Design review of a nanobody against a Ferrovum transcriptional regulator

A lone arginine stood out in the binding site on this target, a transcriptional regulator from Ferrovum. It projected from a helix near the N terminus toward acidic side chains in CDR2 of the starting binder, a 118-residue nanobody. Nothing was measured in a lab: all structures were predicted, and each effect was judged from the computed interface.

Target sequence: MKPILLAYLRTLSVSQKDELAHACNTSIGYIRKACSKGQLLSPERCVLIEQISQGVVTRKDLRPDDWHLIWPEKKQDWSMPLTQGSTN

Starting nanobody: QVQLVESGGGLVQPGGSLRLSCAASGFSISNYLMNWYRQVPGQGLEWVTSIDDDLDTFYADSVKGRFTVSRDNPKSTVSLQMNSLKPEDTGVYYCMALEKNSFGKNHWGQGTQVTVSS

Modelled complex:
């Protein structure tokens, strides 16, 4: 588990942490325990965290060893994400 | 107008050092998580380090012990001291400000090139 997730969680209020965890069908306690034990979050949860965080925490951050096997289409997203949110 | 501008990039030999700076204008960085990312050729964007408003620091394993992040809120600047540089540190380094209590509202700089050439 990458430290960026822990850093991002520090930017959230208590209620926002709960919102994030509920959106991921889990609890904040589970997420924190997974981080402390170095456990991977499911691919679904990685996508949800990336979406909720607006790209601050990415699937690559959460699964550094196998993200390219799960999401091979994301290999071409190596450029700066300056306008990714605004181009939708 | 909100803007982040990185500077201090350049060409350096392996084992060398560089100090990057990120200057913010149009907003106060006091309540932001300040971040450095890098874009490595042929790779995705990679998180490097963060420093929060309480001055706690976070580092990617690949840079821990070699890089030091700091911030100067009165001057609206963030610095990245990079020591013991390696060819794999080559990339474009971006500063990013993450607003608290926003679920990830953020501002990005334009980037500064760092090249470590053997």
């Amino acid at each position: 588990m990458k430290p960026i997730l822990l850093a991002y969680l520090r930017t959230l209020s208590v209620s926002q942490k709960d919102e994030l965890a509920h959106a991921c069908n889990t609890s904040i306690g589970y997420i924190r325990k997974a981080c402390s034990k170095g456990q991977l979050l499911s691919p679904e949860r990685c996508v949800l965290i990336e979406q909720i965080s607006q790209g601050v925490v990415t699937r690559k951050d959460l699964r550094p060893d196998d993200w390219h096997l799960i999401w091979p289409e994301k290999k071409q997203d190596w450029s700066m994400p300056l306008t990714q949110g605004s181009t939708n | 107008q909100v803007q982040l501008v990185e500077s201090g990039g350049g060409l350096v030999q392996p084992g060398g050092s560089l100090r990057l700076s990120c200057a913010a204008s149009g907003f106060s960085i006091s309540n932001y998580l300040m971040n450095w990312y890098r874009q490595v050729p042929g790779q995705g964007l990679e998180w490097v380090t963060s420093i929060d408003d309480d001055l706690d620091t976070f580092y990617a394993d690949s840079v821990k012990g070699r890089f030091t992040v700091s911030r100067d809120n009165p001057k609206s600047t963030v610095s990245l001291q990079m020591n013991s540089l390696k060819p794999e540190d080559t990339g474009v380094y971006y500063c990013m400000a993450l607003e608290k209590n926003s679920f990830g509202k953020n501002h990005w700089g334009q980037g500064t090139q760092v090249t470590v050439s053997s």

Numbering runs sequentially along each chain and does not follow an antibody scheme. In the starting model, binder Asp52 and Asp56 formed salt bridges with that arginine, target Arg10. Binder Leu33, Trp47 and Phe58 lay along the same helix, between target Pro3 and Thr11. CDR3 covered the neighbouring surface, from target Tyr8 to Glu19 on one side and Ile52 to Val56 on the other. The starting nanobody served as the current lead until a design surpassed it.

1. The first design combined F58V in CDR2 with F103K in CDR3. Binder Phe58 had rested on target Pro3, Ala7 and Arg10, while Phe103 lay among target Leu12, Gln16, Glu19 and Ile52 and made backbone hydrogen bonds to Tyr8 and Gln54. In this variant, predicted recognition of the target was poorer than in the current lead. No reliable binding pose emerged. Losing aromatic packing was a plausible cause, though the two substitutions could not be judged separately.

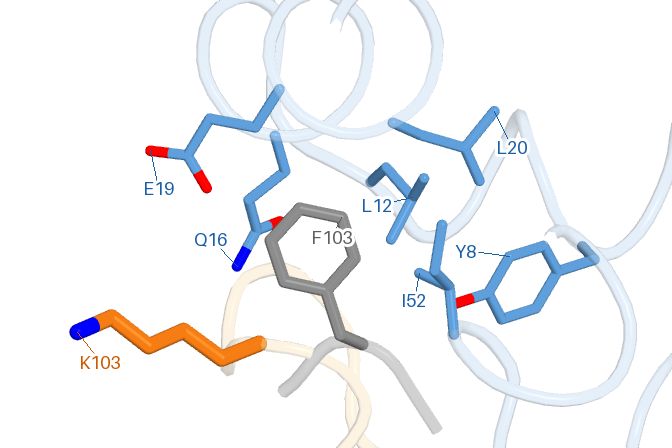
F103K is shown with the old side chain in gray, the new one in orange, and target Tyr8, Leu12, Gln16, Glu19, Leu20 and Ile52 in blue. Only one of the repeated predictions is pictured each time, with dashes for its possible hydrogen bonds; the text counts only contacts that most of the models share.

2. S50V in CDR2 was paired with L98T in CDR3. Binder Ser50 had only grazed target Ile4 and Ala7, whereas Leu98 sat against target Tyr8, Thr11 and Val56. Predicted affinity for the variant went down sharply, and the nanobody could not be placed with confidence. The shorter, more polar threonine may have covered this largely nonpolar patch poorly, but the valine could also have contributed.

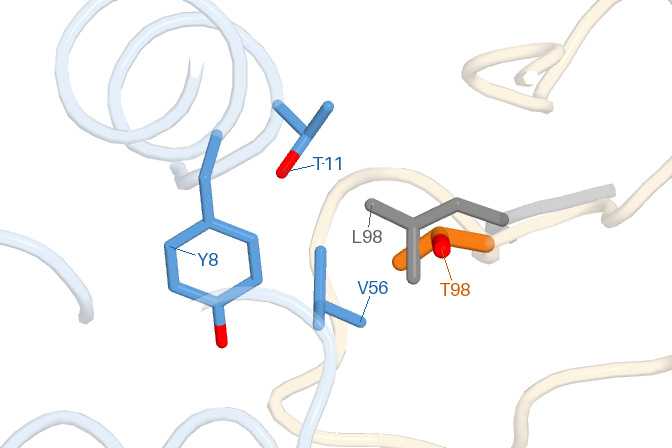
L98T is shown with target Tyr8, Thr11 and Val56.

3. K105L replaced a CDR3 lysine that had only brushed target Gln54. The predicted outcome was no real change in binding, and the substitution was not kept. Leucine made the same glancing contact, and binder Phe58 picked up packing against target Leu6. Position 105 seemed too peripheral for the choice between a charged and a nonpolar side chain to matter much.

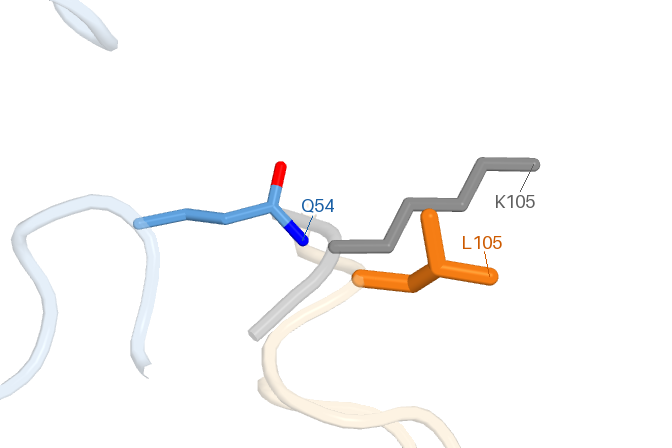
K105L is shown beside target Gln54.

4. N35D altered a CDR1 asparagine in marginal contact with target Ile4. Relative to the current lead, it made the nanobody a far poorer predicted binder, with no dependable pose. So light a contact did not explain so large an effect. Aspartate has nearly the shape of asparagine, so the cost may have come from burying a charge near nonpolar surface or from upsetting hydrogen bonds within the nanobody.

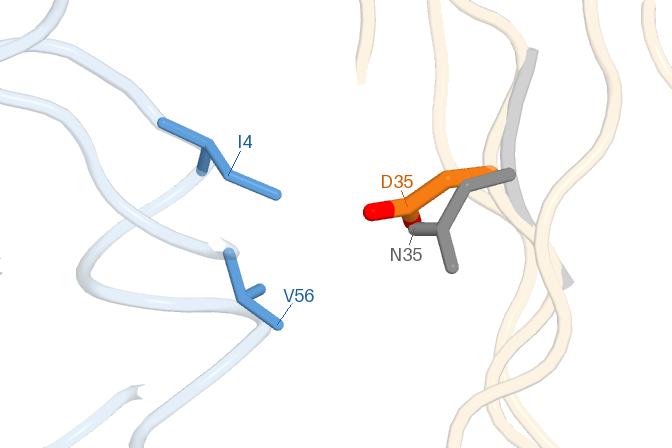
N35D is overlaid on the earlier design's pose, near target Ile4 and Val56.

5. S102A and G104E changed the residues flanking binder Phe103. Ser102 had lightly touched target Gln16 and Gln54, and Gly104 had skimmed target Tyr8, Ser53, Gln54 and Val56. On the prediction, I'd call the pair a loser for binding the target. The modelled complex was too uncertain to read. Glutamate may have been hard to fit where glycine ran close to the target, although its effect was not isolated.

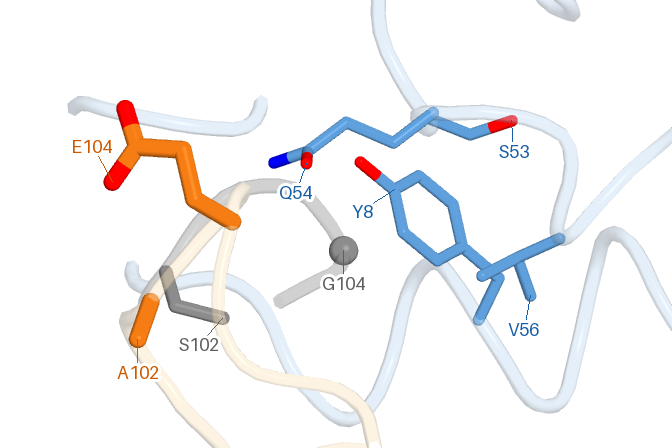
G104E and S102A are overlaid on the earlier design's pose, with target Tyr8, Ser53, Gln54 and Val56.

6. L98R and G104I were made together in CDR3. Binder Leu98 had packed against target Tyr8, Thr11 and Val56, with Gly104 lying lightly on the adjoining surface. In this variant, computed recognition of the target was far poorer than in the current lead, and no trustworthy pose was found. A charge on the nonpolar patch, added bulk beside it, or both could have been responsible.

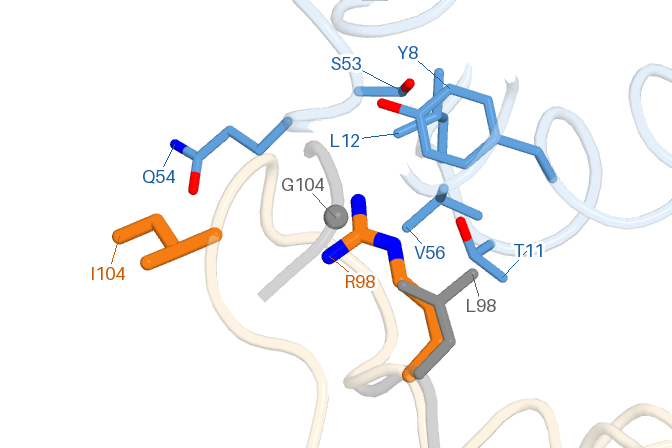
L98R and G104I are shown with target Tyr8, Thr11, Leu12, Ser53, Gln54 and Val56.

7. L98P changed only the leucine that lay on target Tyr8, Thr11 and Val56. Predicted affinity fell steeply, and the nanobody had no well-defined position on the target. Proline lacks leucine's reach, restricts the backbone and removes an amide hydrogen, so it probably both uncovered the patch and distorted the base of CDR3.

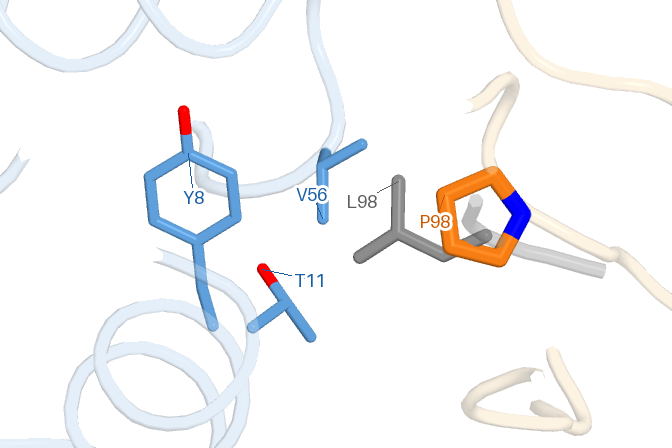
L98P is overlaid on the earlier design's pose, with target Tyr8, Thr11 and Val56.

8. N101G removed a CDR3 side chain that had hydrogen-bonded to the backbone of target Ser13. The main chain of Asn101 had also bonded to target Gln16 and to the backbone of Thr11. The outcome was a predicted gain in binding, and this design became the current lead. Glycine kept the main-chain bonds and gave up the one to Ser13, while binder Asp54 gained a salt bridge with target Arg10. The useful part of position 101 appeared to be its backbone, which glycine may have allowed to turn with less strain.

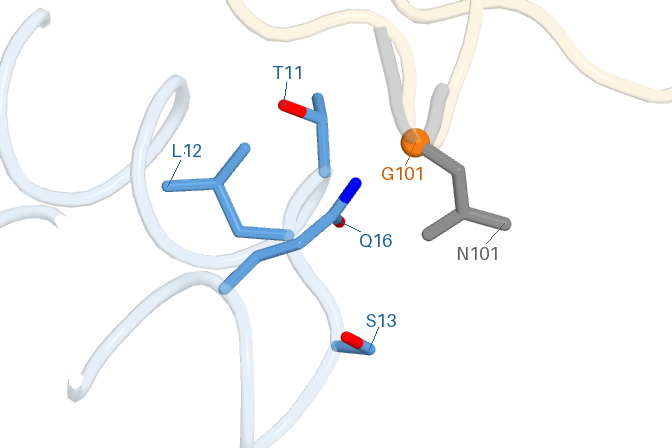
N101G is shown with target Thr11, Leu12, Ser13 and Gln16.

9. L33K in CDR1 was combined with F103L in CDR3. Binder Leu33 had rested on target Ala7 and Thr11, and Phe103 had occupied the pocket formed by target Leu12, Gln16, Glu19 and Ile52, with a backbone hydrogen bond to Tyr8. Relative to the current lead, the pair made the nanobody a much poorer predicted binder, without a credible pose. Lysine may have suited the helix face badly, and leucine may have filled the pocket less well than a ring, but neither was tested alone.

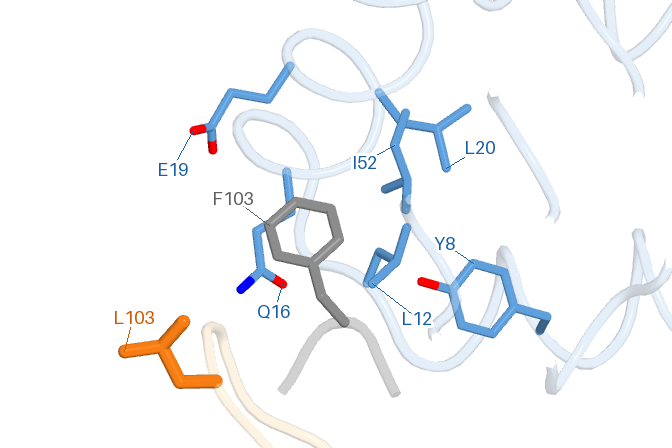
F103L is overlaid on the earlier design's pose, among target Tyr8, Leu12, Gln16, Glu19, Leu20 and Ile52.

10. G104I was next made alone, at the glycine that skimmed target Tyr8, Ser53, Gln54 and Val56. I'd call it a heavy loser for predicted binding. Isoleucine packed against target Gln54 and binder Phe103 reached target Leu20, but binder Trp108 lost its contact with target Pro81. New packing was therefore no guarantee of improvement. Every design that replaced Gly104 fared worse, suggesting that the loop needed glycine's small size or backbone freedom.

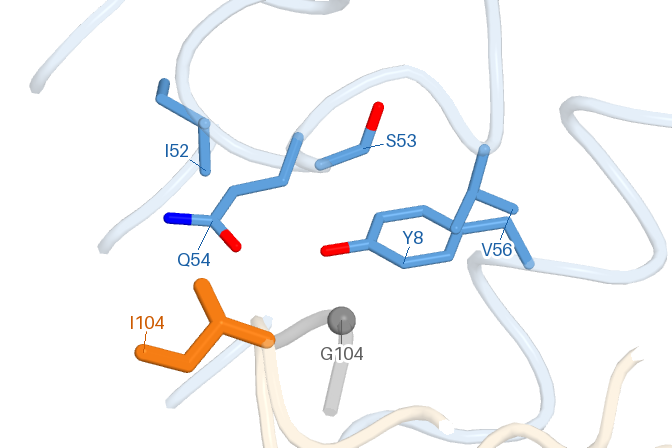
G104I is shown with target Tyr8, Ile52, Ser53, Gln54 and Val56.

11. S102P replaced the CDR3 serine that lightly touched target Gln16 and Gln54. In this variant, modelled recognition of the target was poorer than in the current lead. Proline still grazed Gln16, but the nanobody moved on the target. Binder Gly101 lost its backbone hydrogen bond to target Gln16, and Phe103 lost both its bond to target Tyr8 and its packing against Leu12. Proline's constrained backbone probably pulled its neighbours out of position.

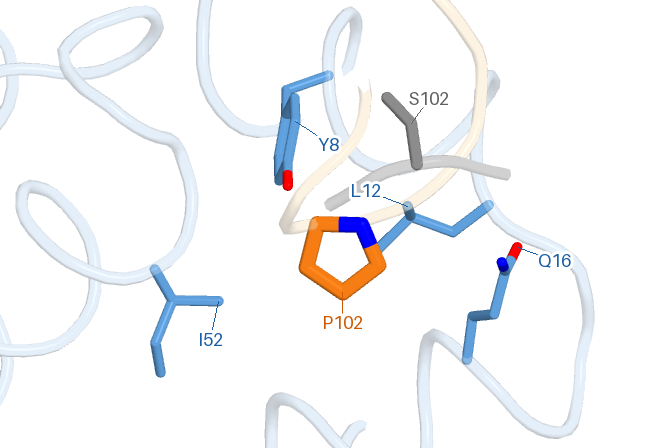
S102P is shown with the old binder overlaid on the new pose, near target Tyr8, Leu12, Gln16 and Ile52.

12. L98G removed the side chain that, in the current lead, lay against target Tyr8 and Val56. Predicted affinity dropped a long way, and no reliable complex was obtained. Taken with the threonine, arginine and proline variants, this suggested that position 98 needed a sizeable nonpolar side chain to cover the patch.

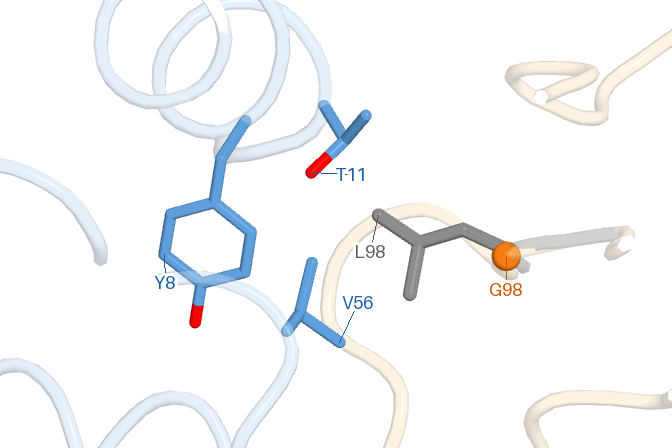
L98G is overlaid on the earlier design's pose, with target Tyr8, Thr11 and Val56.

13. D54R in CDR2 came with E99L in CDR3. Binder Asp54 had formed a salt bridge with target Arg10, while Glu99 had no consistent contact with the target. The computed outcome was a gain in binding, and both substitutions passed into the current lead. The contacts did not explain this: Arg54 put a positive charge near target Arg10, which is normally unfavorable, and Leu99 made no lasting contact either. Leucine might have stabilized CDR3, or shedding negative charge might have helped, but neither substitution could be credited alone.

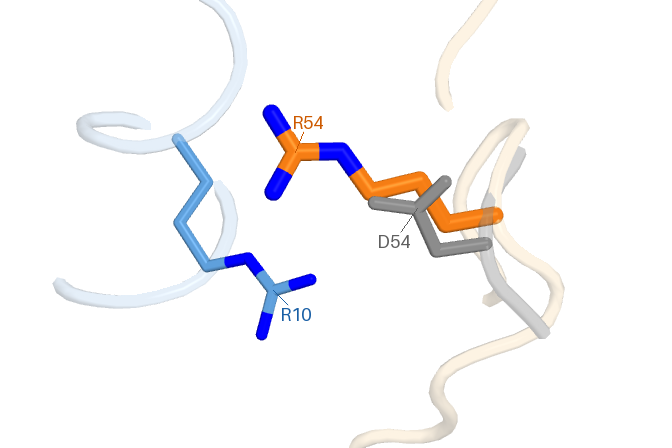
D54R is shown beside target Arg10.

14. N106R changed a CDR3 asparagine that had only just reached target Gln54 and Val56. Relative to the current lead, it made the nanobody a better predicted binder, and it was carried forward. Arginine hydrogen-bonded to the backbone of target Gln54 and packed against Val56. Meanwhile, binder Tyr37 lost its hydrogen bond to the backbone of that valine, and binder Met96 lost its packing there. The longer side chain seemed to more than repay these losses, offering the target loop both a nonpolar stem and a hydrogen-bonding tip.

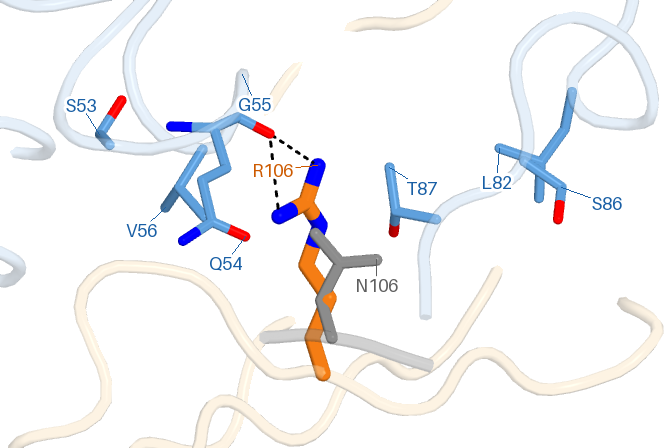
N106R is shown with target Ser53, Gln54, Gly55, Val56, Leu82, Ser86 and Thr87.

15. D52G removed a CDR2 aspartate that had formed a salt bridge with target Arg10. I'd call it neutral for predicted binding, and the current lead kept Asp52. Glycine made no persistent contact, and binder Arg54 no longer sat close to target Arg10. The lost attraction may have been offset by relief of that repulsion, or the salt bridge may have contributed little.

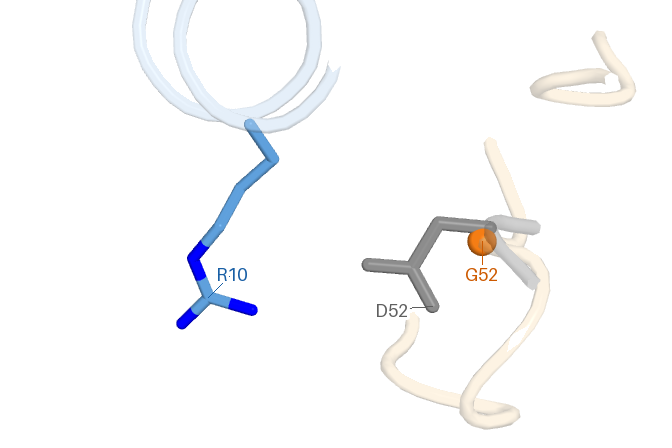
D52G is shown beside target Arg10.

16. S102G replaced the CDR3 serine, which by then only brushed target Gln54. In this variant, predicted recognition of the target was far poorer than in the current lead. Glycine had no regular contact, and the binding pose changed. Binder Phe103 gained a backbone hydrogen bond to target Gln54 but lost the one to Tyr8, along with its packing against Leu12 and Ile52. Since both rigid proline and flexible glycine disturbed Phe103, serine probably served to hold the loop's shape.

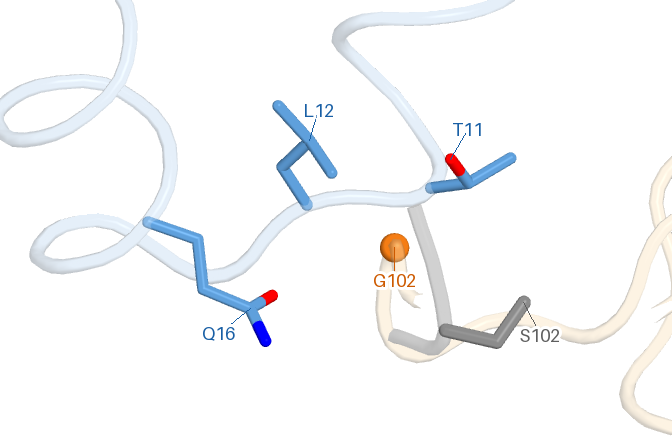
S102G is shown with target Thr11, Leu12 and Gln16.

The best design overall was design 14, which carried D54R, E99L, N101G and N106R. It was predicted to bind far better than the starting nanobody, and its interface was modelled with confidence.

Final nanobody: QVQLVESGGGLVQPGGSLRLSCAASGFSISNYLMNWYRQVPGQGLEWVTSIDDRLDTFYADSVKGRFTVSRDNPKSTVSLQMNSLKPEDTGVYYCMALLKGSFGKRHWGQGTQVTVSS

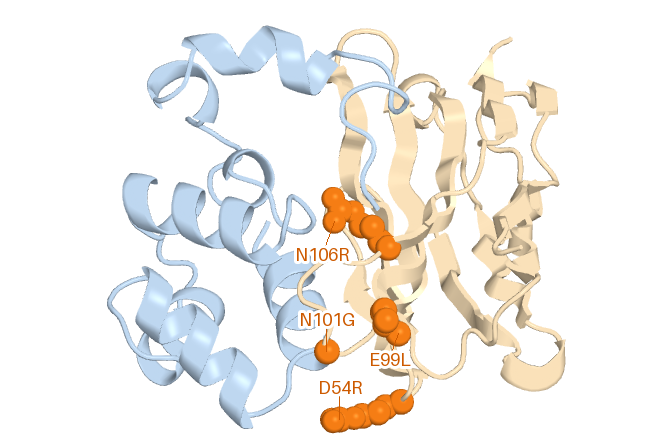
The whole final complex is shown with the target in pale blue, the binder in pale orange, and the side chains that differ from the start as orange spheres.

The predictions favored a binder whose CDR3 fitted closely around target Tyr8. That meant leucine at 98 against target Tyr8 and Val56, glycine at 101 with its backbone bonded to target Thr11 and Gln16, and arginine at 106 reaching target Gln54 and Val56. They also pointed to phenylalanine at 103 for the pocket between target Leu12 and Ile52, although it was only ever replaced alongside another residue. Binder Ser102, Gly104 and Asn35 were best left alone despite their faint contacts.

Beyond CDR3, the final model placed nonpolar binder residues Leu33, Trp47 and Phe58 on the target's first helix, and framework residues Leu45, Tyr94 and Trp108 on target Leu82, though none was tested singly. Charge pairing with target Arg10 appeared negotiable at binder positions 52 and 54, with Arg54 and Leu99 supported only as a pair, and position 105 tolerated leucine. The predictions argued against a negative charge at 35, a short, polar or charged residue at 98, proline or glycine at 102, and added bulk at 104.